# Binder edits at a hexosyltransferase interface

The target is a hexosyltransferase from Prymnesiophyceae, possibly a single domain of it.

Target sequence: MWEWEDEFSRLCYLDADMLLLKNCDELLGDRLCGGAALHAVPECSCVSGRSGGCPYLSPPAGAPPAHYFNAGLLVLSPCRATAEAMRAALAASDLASFAFAEQDFLNRYFAHDRGAAGAGPPCSWRALPWCFNATKGLYARHRGLCRLGEVRILHFTMAKPWDLRHPCHAGFERLNALWHAAFADPASLPRATLRAVLQEKRERESQGGGV

Starting minibinder: MSLSALTNINLRLDPGAKLSVELRETPDGPELLVEVKQPGQPEDIKIFARLQPDPEKGYVPKSVIFALKKPKS

All structures here are predicted, and every change in binding is computed from them rather than measured.

## Binder residues 63–69 and their surroundings

Round 1 combines Ala67Ile and Lys69Arg and is predicted to bind far worse, so the starting design remains the parent sequence. Binder Ala67 rests on target Phe8, and Lys69 on target Glu7 and Phe8. The variant cannot be placed reliably. Branched isoleucine may crowd a site suited to a methyl group, but either edit could be responsible.

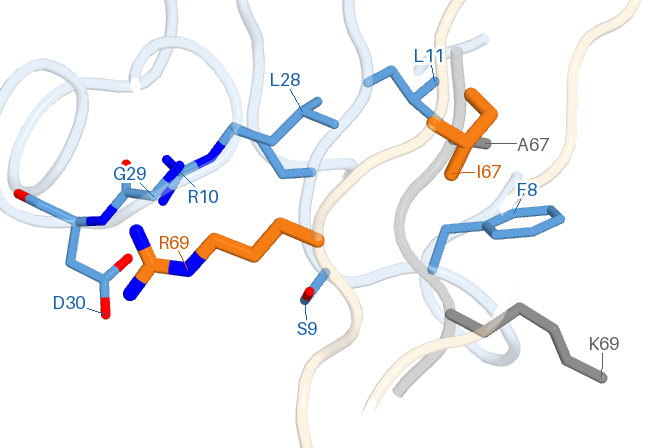
Lys69Arg and Ala67Ile, overlaid on the earlier pose near target Phe8, Ser9 and Arg10, with old side chains gray, new ones orange and target residues blue. Only one of the repeated predictions is pictured each time, with dashes for its possible hydrogen bonds; the text goes by what most predictions agree on, which may be fewer bonds.

In round 2, Ser63His, Ala67Ile and Lys69Glu are computed to be strongly unfavorable and are dropped. Again no dependable pose emerges. Histidine enlarges the loop residue touching target Tyr13, while glutamate may be repelled by target Glu7.

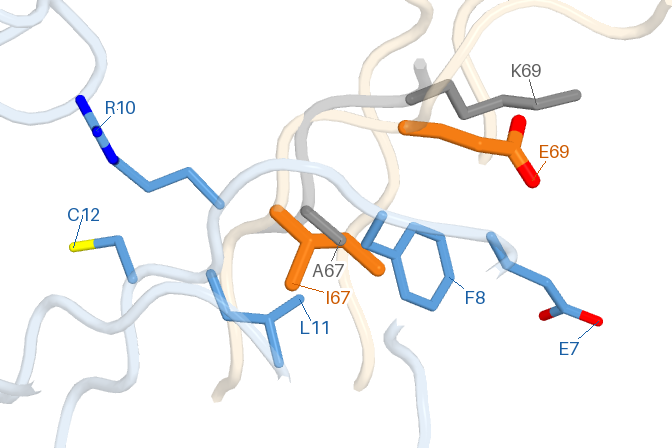
Ala67Ile and Lys69Glu near target Glu7, Phe8 and Leu11.

Phe48Ile with Leu68Glu, in round 3, is predicted to bind much worse and is discarded. Binder Phe48 lies against target Trp4 and Phe8, while Leu68 forms backbone hydrogen bonds with target Ser9 and Arg10. The variant's placement is uncertain; losing an aromatic ring and charging a nonpolar position could both contribute.

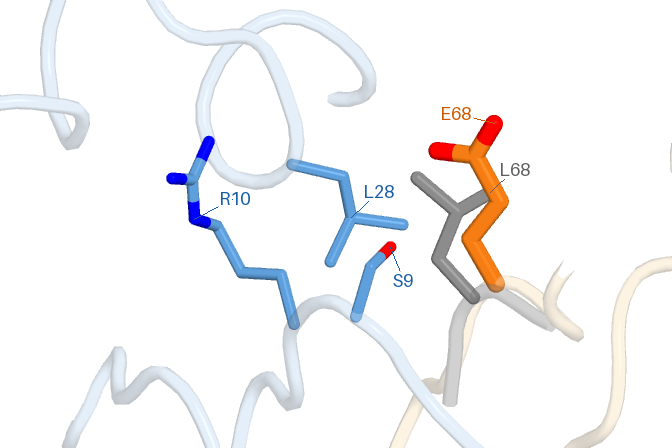
Leu68Glu beside target Ser9, Arg10 and Leu28.

Round 4 makes Phe66Tyr, which is predicted to bind better and enters the parent sequence. This strand residue keeps its backbone bond to target Cys12 and its contact with Leu14, and now also touches target Leu28, plausibly through tyrosine's longer reach. Elsewhere, binder Leu3 and Ala5 gain contact with target Trp162, and binder Leu6 with target Ala182.

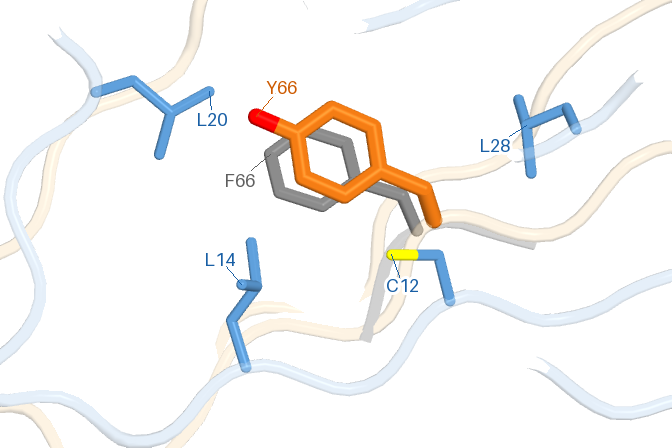
Phe66Tyr among target Cys12, Leu14, Leu20 and Leu28.

## The binder's N-terminal segment and paired strand

Round 5 introduces Leu6Phe, Arg50Met and Ala67Ser, a set computed to be highly unfavorable and not retained. Binder Leu6 sits against target Trp179, Ala182 and Phe183, whereas Arg50 only grazes target Trp4. With no trustworthy pose, crowding at position 6 and added polarity beside target Phe8 remain conjectures.

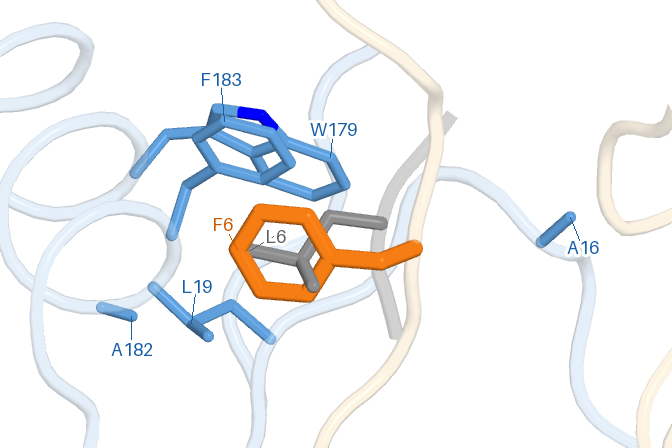
Leu6Phe near target Trp179, Ala182 and Phe183.

Leu68Phe and Lys69Arg follow in round 6; the variant is predicted to bind far worse and is set aside. Binder Phe68 preserves the backbone pairing and the contact with target Leu28, but loses packing on target Arg10 and an additional hydrogen bond to Ser9. Arg69 only brushes the target and lacks lysine's salt bridge to target Glu7, so conserving charge does not conserve the interaction. Binder contacts with target Met18, Asn23 and Trp162 are also lost.

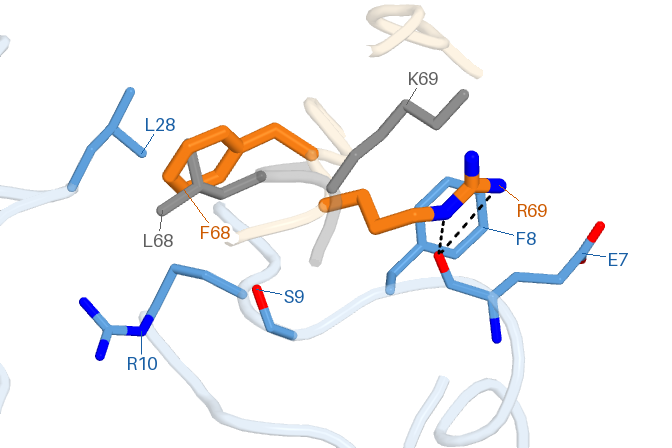
Leu68Phe and Lys69Arg alongside target Glu7 through Arg10 and Leu28.

For round 7, Leu6Tyr, Ser63Pro, Ile65Tyr and Leu68Trp are computed to be very unfavorable, leaving the parent sequence unchanged. Binder Ile65 normally nestles among target Met1, Trp4, Leu11 and Tyr13. No reliable complex is obtained, perhaps because the bulky rings overfill their sites or proline distorts the loop.

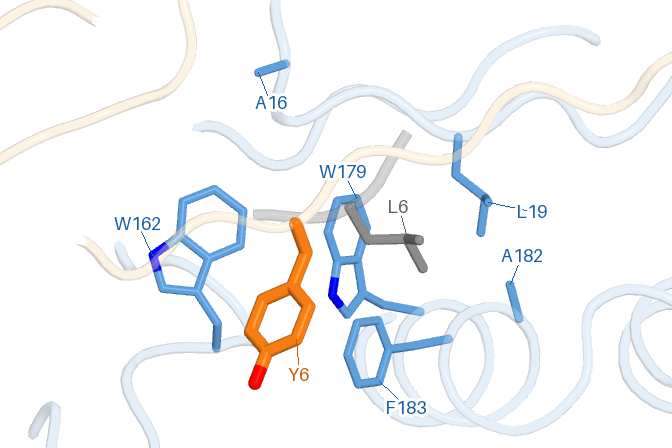
Leu6Tyr near target Trp162, Trp179, Ala182 and Phe183.

Round 8 tests Ser4Thr, Arg12Ile and Tyr66Leu, which together are predicted to bind worse and are dropped. Binder Leu66 keeps the backbone bond to target Cys12 but no longer rests on Leu14 or Leu28, suggesting that an aromatic ring spans this patch better. Binder positions 4 and 12 lose their faint contacts, and residues 5–7 lose packing too.

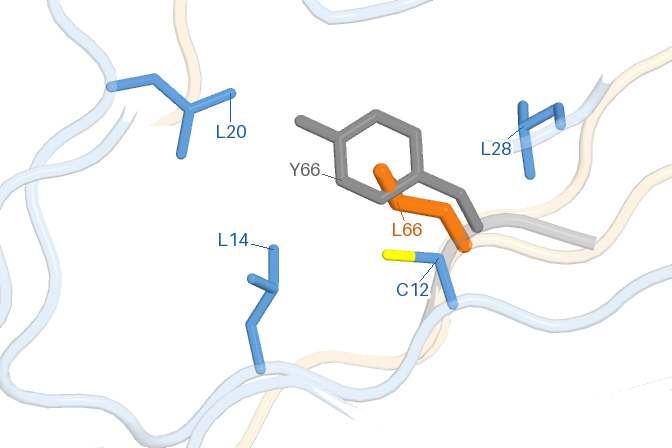
Tyr66Leu among target Cys12, Leu14, Leu20 and Leu28.

Leu6Ile alone, in round 9, is computed to be unfavorable and is not kept. Leucine's packing on target Trp179, Ala182 and Phe183 gives way to glancing contacts with Ala16, Met18 and Trp179. The two side chains are isomers, so branching close to the backbone is the likely difficulty.

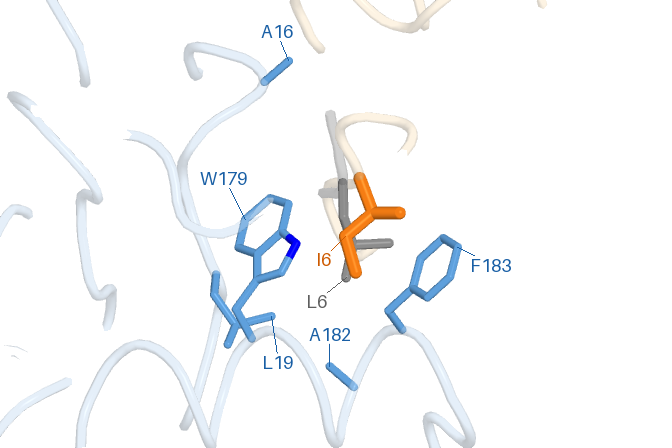
Leu6Ile near target Ala16, Trp179, Ala182 and Phe183.

## Loops and flanking strands

Round 10 brings Thr7Ile, Lys57Arg and Val64Ile, which are predicted to bind better and join the parent sequence. Binder Ile64 keeps the backbone bond to target Leu14, Arg57 just reaches target Trp162, and Arg12 gains a hydrogen bond to target Asp25. However, position 7 gives up its contacts with target Ala16 and Met18, and binder Leu3 and Ala5 leave Trp162. This mixed picture does not clearly explain the gain.

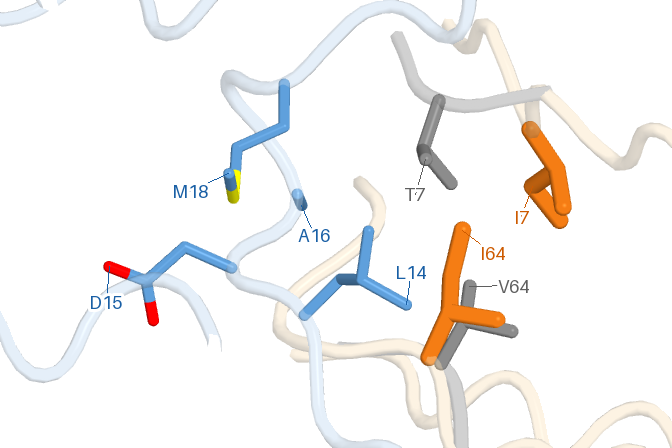
Val64Ile and Thr7Ile near target Leu14, Ala16 and Met18.

Arg57Gln with Ala67Ser, in round 11, is predicted to bind much worse and is discarded. The variant has no well-defined placement. Glutamine removes a cation near target Trp162, and serine puts a hydroxyl beside target Phe8. Serine also favors strands no less than alanine does, so its polarity is the more plausible cost at that site.

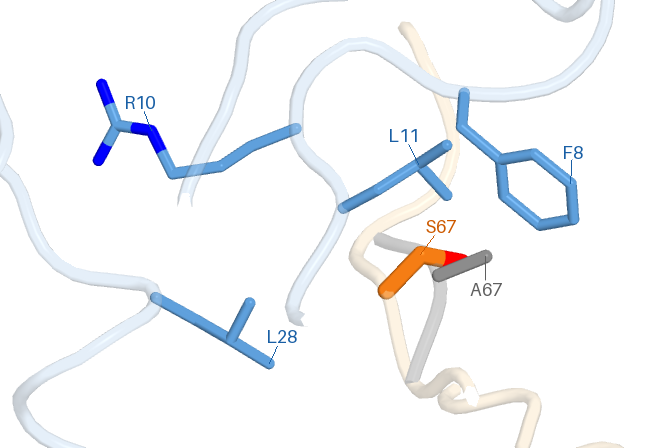
Ala67Ser near target Phe8, Arg10 and Leu11.

In round 12, Leu6Val, Glu43Asp, Leu68Phe and Lys69Phe are computed to be strongly unfavorable and are abandoned. The pose is again unreliable. Valine repeats the early branching at position 6, aspartate shortens a binder loop residue that hydrogen-bonds to target Ser9, and Phe69 removes a positive charge near target Glu7.

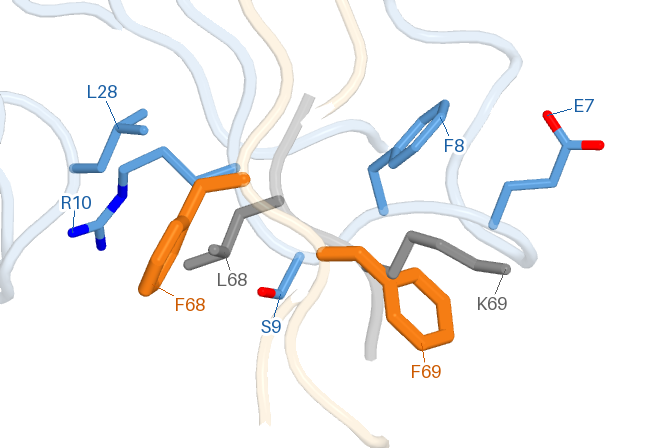
Leu68Phe and Lys69Phe alongside target Glu7 through Arg10 and Leu28.

Round 13 combines Leu6Ser, Ile9Leu, Gly40Asp and Lys46Arg; the result is predicted to bind better and becomes the parent sequence. Binder Ser6 retains only the contact with target Phe183, so a large hydrophobe appears dispensable there. Arg46 preserves the salt bridge to target Glu7 and packing on Phe8, while binder positions 9 and 40 make no lasting contact. Binder Asn10 gains a hydrogen bond to the backbone of target Asn23, and binder Ile45 meets target Leu28, although contacts with target Ala16, Leu20 and Asp25 are lost. No single edit can be credited.

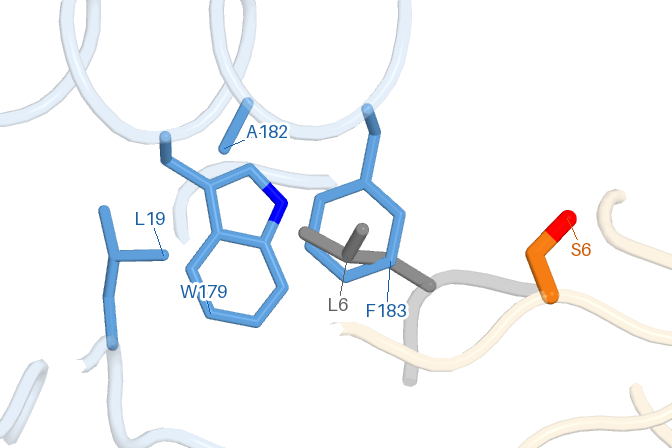
Leu6Ser near target Trp179, Ala182 and Phe183.

## Around target Tyr13, Trp162 and Phe8

Arg57Asp and Ser63Met, in round 14, are predicted to bind worse and are not adopted. Binder Met63 still touches target Tyr13, but Asp57 loses arginine's packing on target Trp162. A short anion is probably a poorer partner for that ring, though methionine may share the cost.

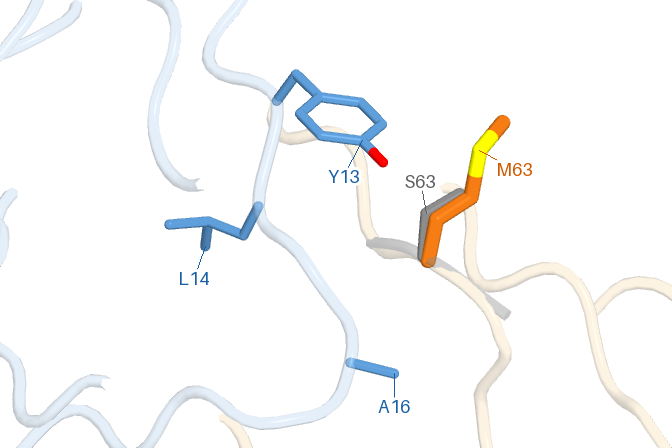
Ser63Met beside target Tyr13, Leu14 and Ala16.

Round 15 pairs Gln38Asn with Arg50Gly, which is computed to be favorable and is carried forward. Neither binder position, one in a loop and one in a strand, touches the target consistently before or after. The contacts leave this gain unexplained.

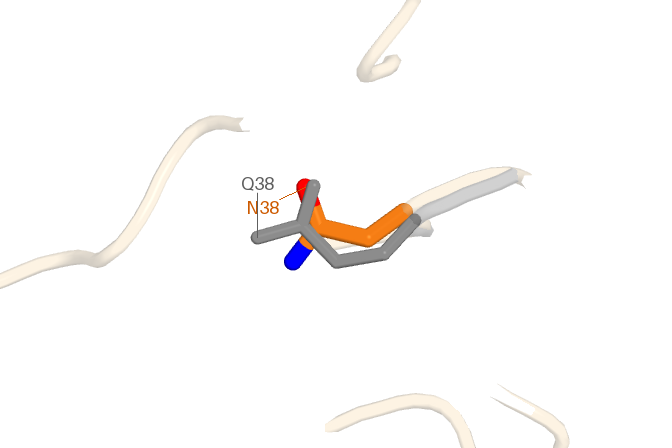
Gln38Asn, with no target residue close enough to be drawn.

In round 16, Ser63Ile alone is predicted to bind far worse and is dropped. Serine sits against target Tyr13, whereas the isoleucine variant cannot be positioned reliably. Since methionine kept that contact, branching may disturb this loop more than size does.

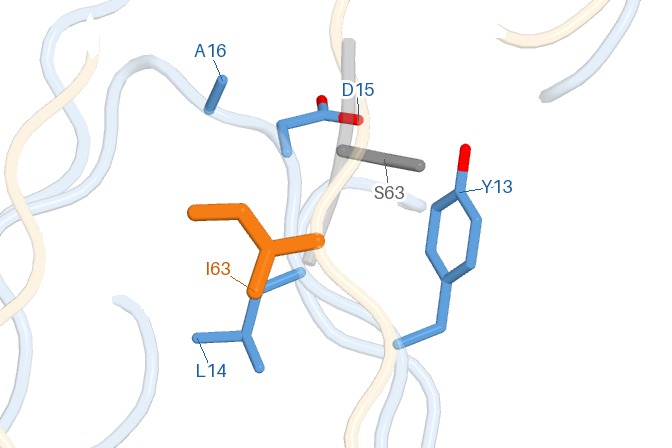
Ser63Ile beside target Tyr13 through Ala16.

Round 17 makes Arg46Ser, Glu56Asn, Arg57Asn and Ala67Leu, computed to be highly unfavorable and not kept. Binder Leu67 adds contacts with target Trp4 and Leu11, and Leu68 regains target Arg10. Yet Ser46 loses the salt bridge to target Glu7, Asn57 leaves target Trp162, and binder contacts with target Met1 and Phe183 lapse. Position 56 stays off the interface. The added packing evidently fails to offset the other changes.

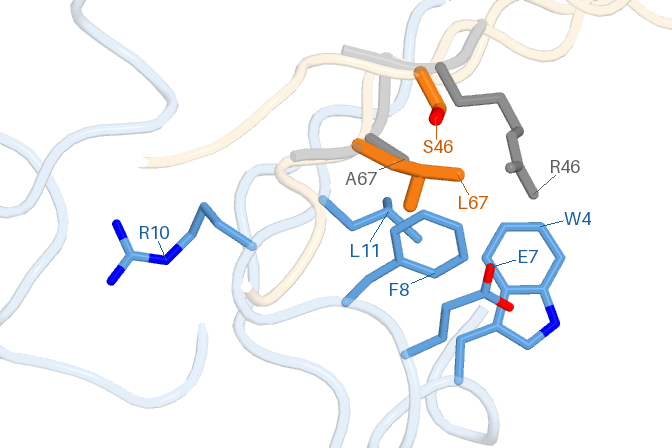
Ala67Leu and Arg46Ser near target Trp4, Glu7, Phe8 and Leu11.

## The interface as a whole

The best design comes from round 15 and is predicted to bind far better than the start, with a confidently modelled interface. It carries Leu6Ser, Thr7Ile, Ile9Leu, Gln38Asn, Gly40Asp, Lys46Arg, Arg50Gly, Lys57Arg, Val64Ile and Phe66Tyr.

Best sequence: MSLSASINLNLRLDPGAKLSVELRETPDGPELLVEVKNPDQPEDIRIFAGLQPDPERGYVPKSIIYALKKPKS

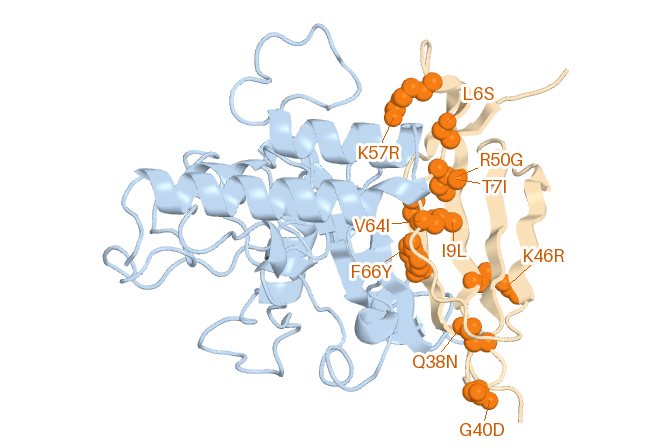
The whole final complex, with the target pale blue, the binder pale orange and side chains that differ from the start as orange spheres.

The predictions favor a binder whose residues 64, 66, 68 and 70 pair through their backbone with the target stretch from Glu7 to Leu14. Tyrosine at binder position 66 covers target Leu14 and Leu28 and is the only favorable edit tested alone. Nonpolar binder residues Phe48, Ile65 and Ala67 cover the patch around target Trp4 and Phe8, while Ile45 and Leu68 meet target Leu28.

At the margins, the predictions favor a long cation at binder position 46 for target Glu7, arginine at 57 against target Trp162, lysine at 69, and small serines at 6 and 63. Isoleucine is best avoided at 6 and 63, where it is computed to be unfavorable on its own. Every variant altering Ala67, Leu68 or Lys69 is predicted to bind far worse, so these are safest left intact, although none was changed in isolation.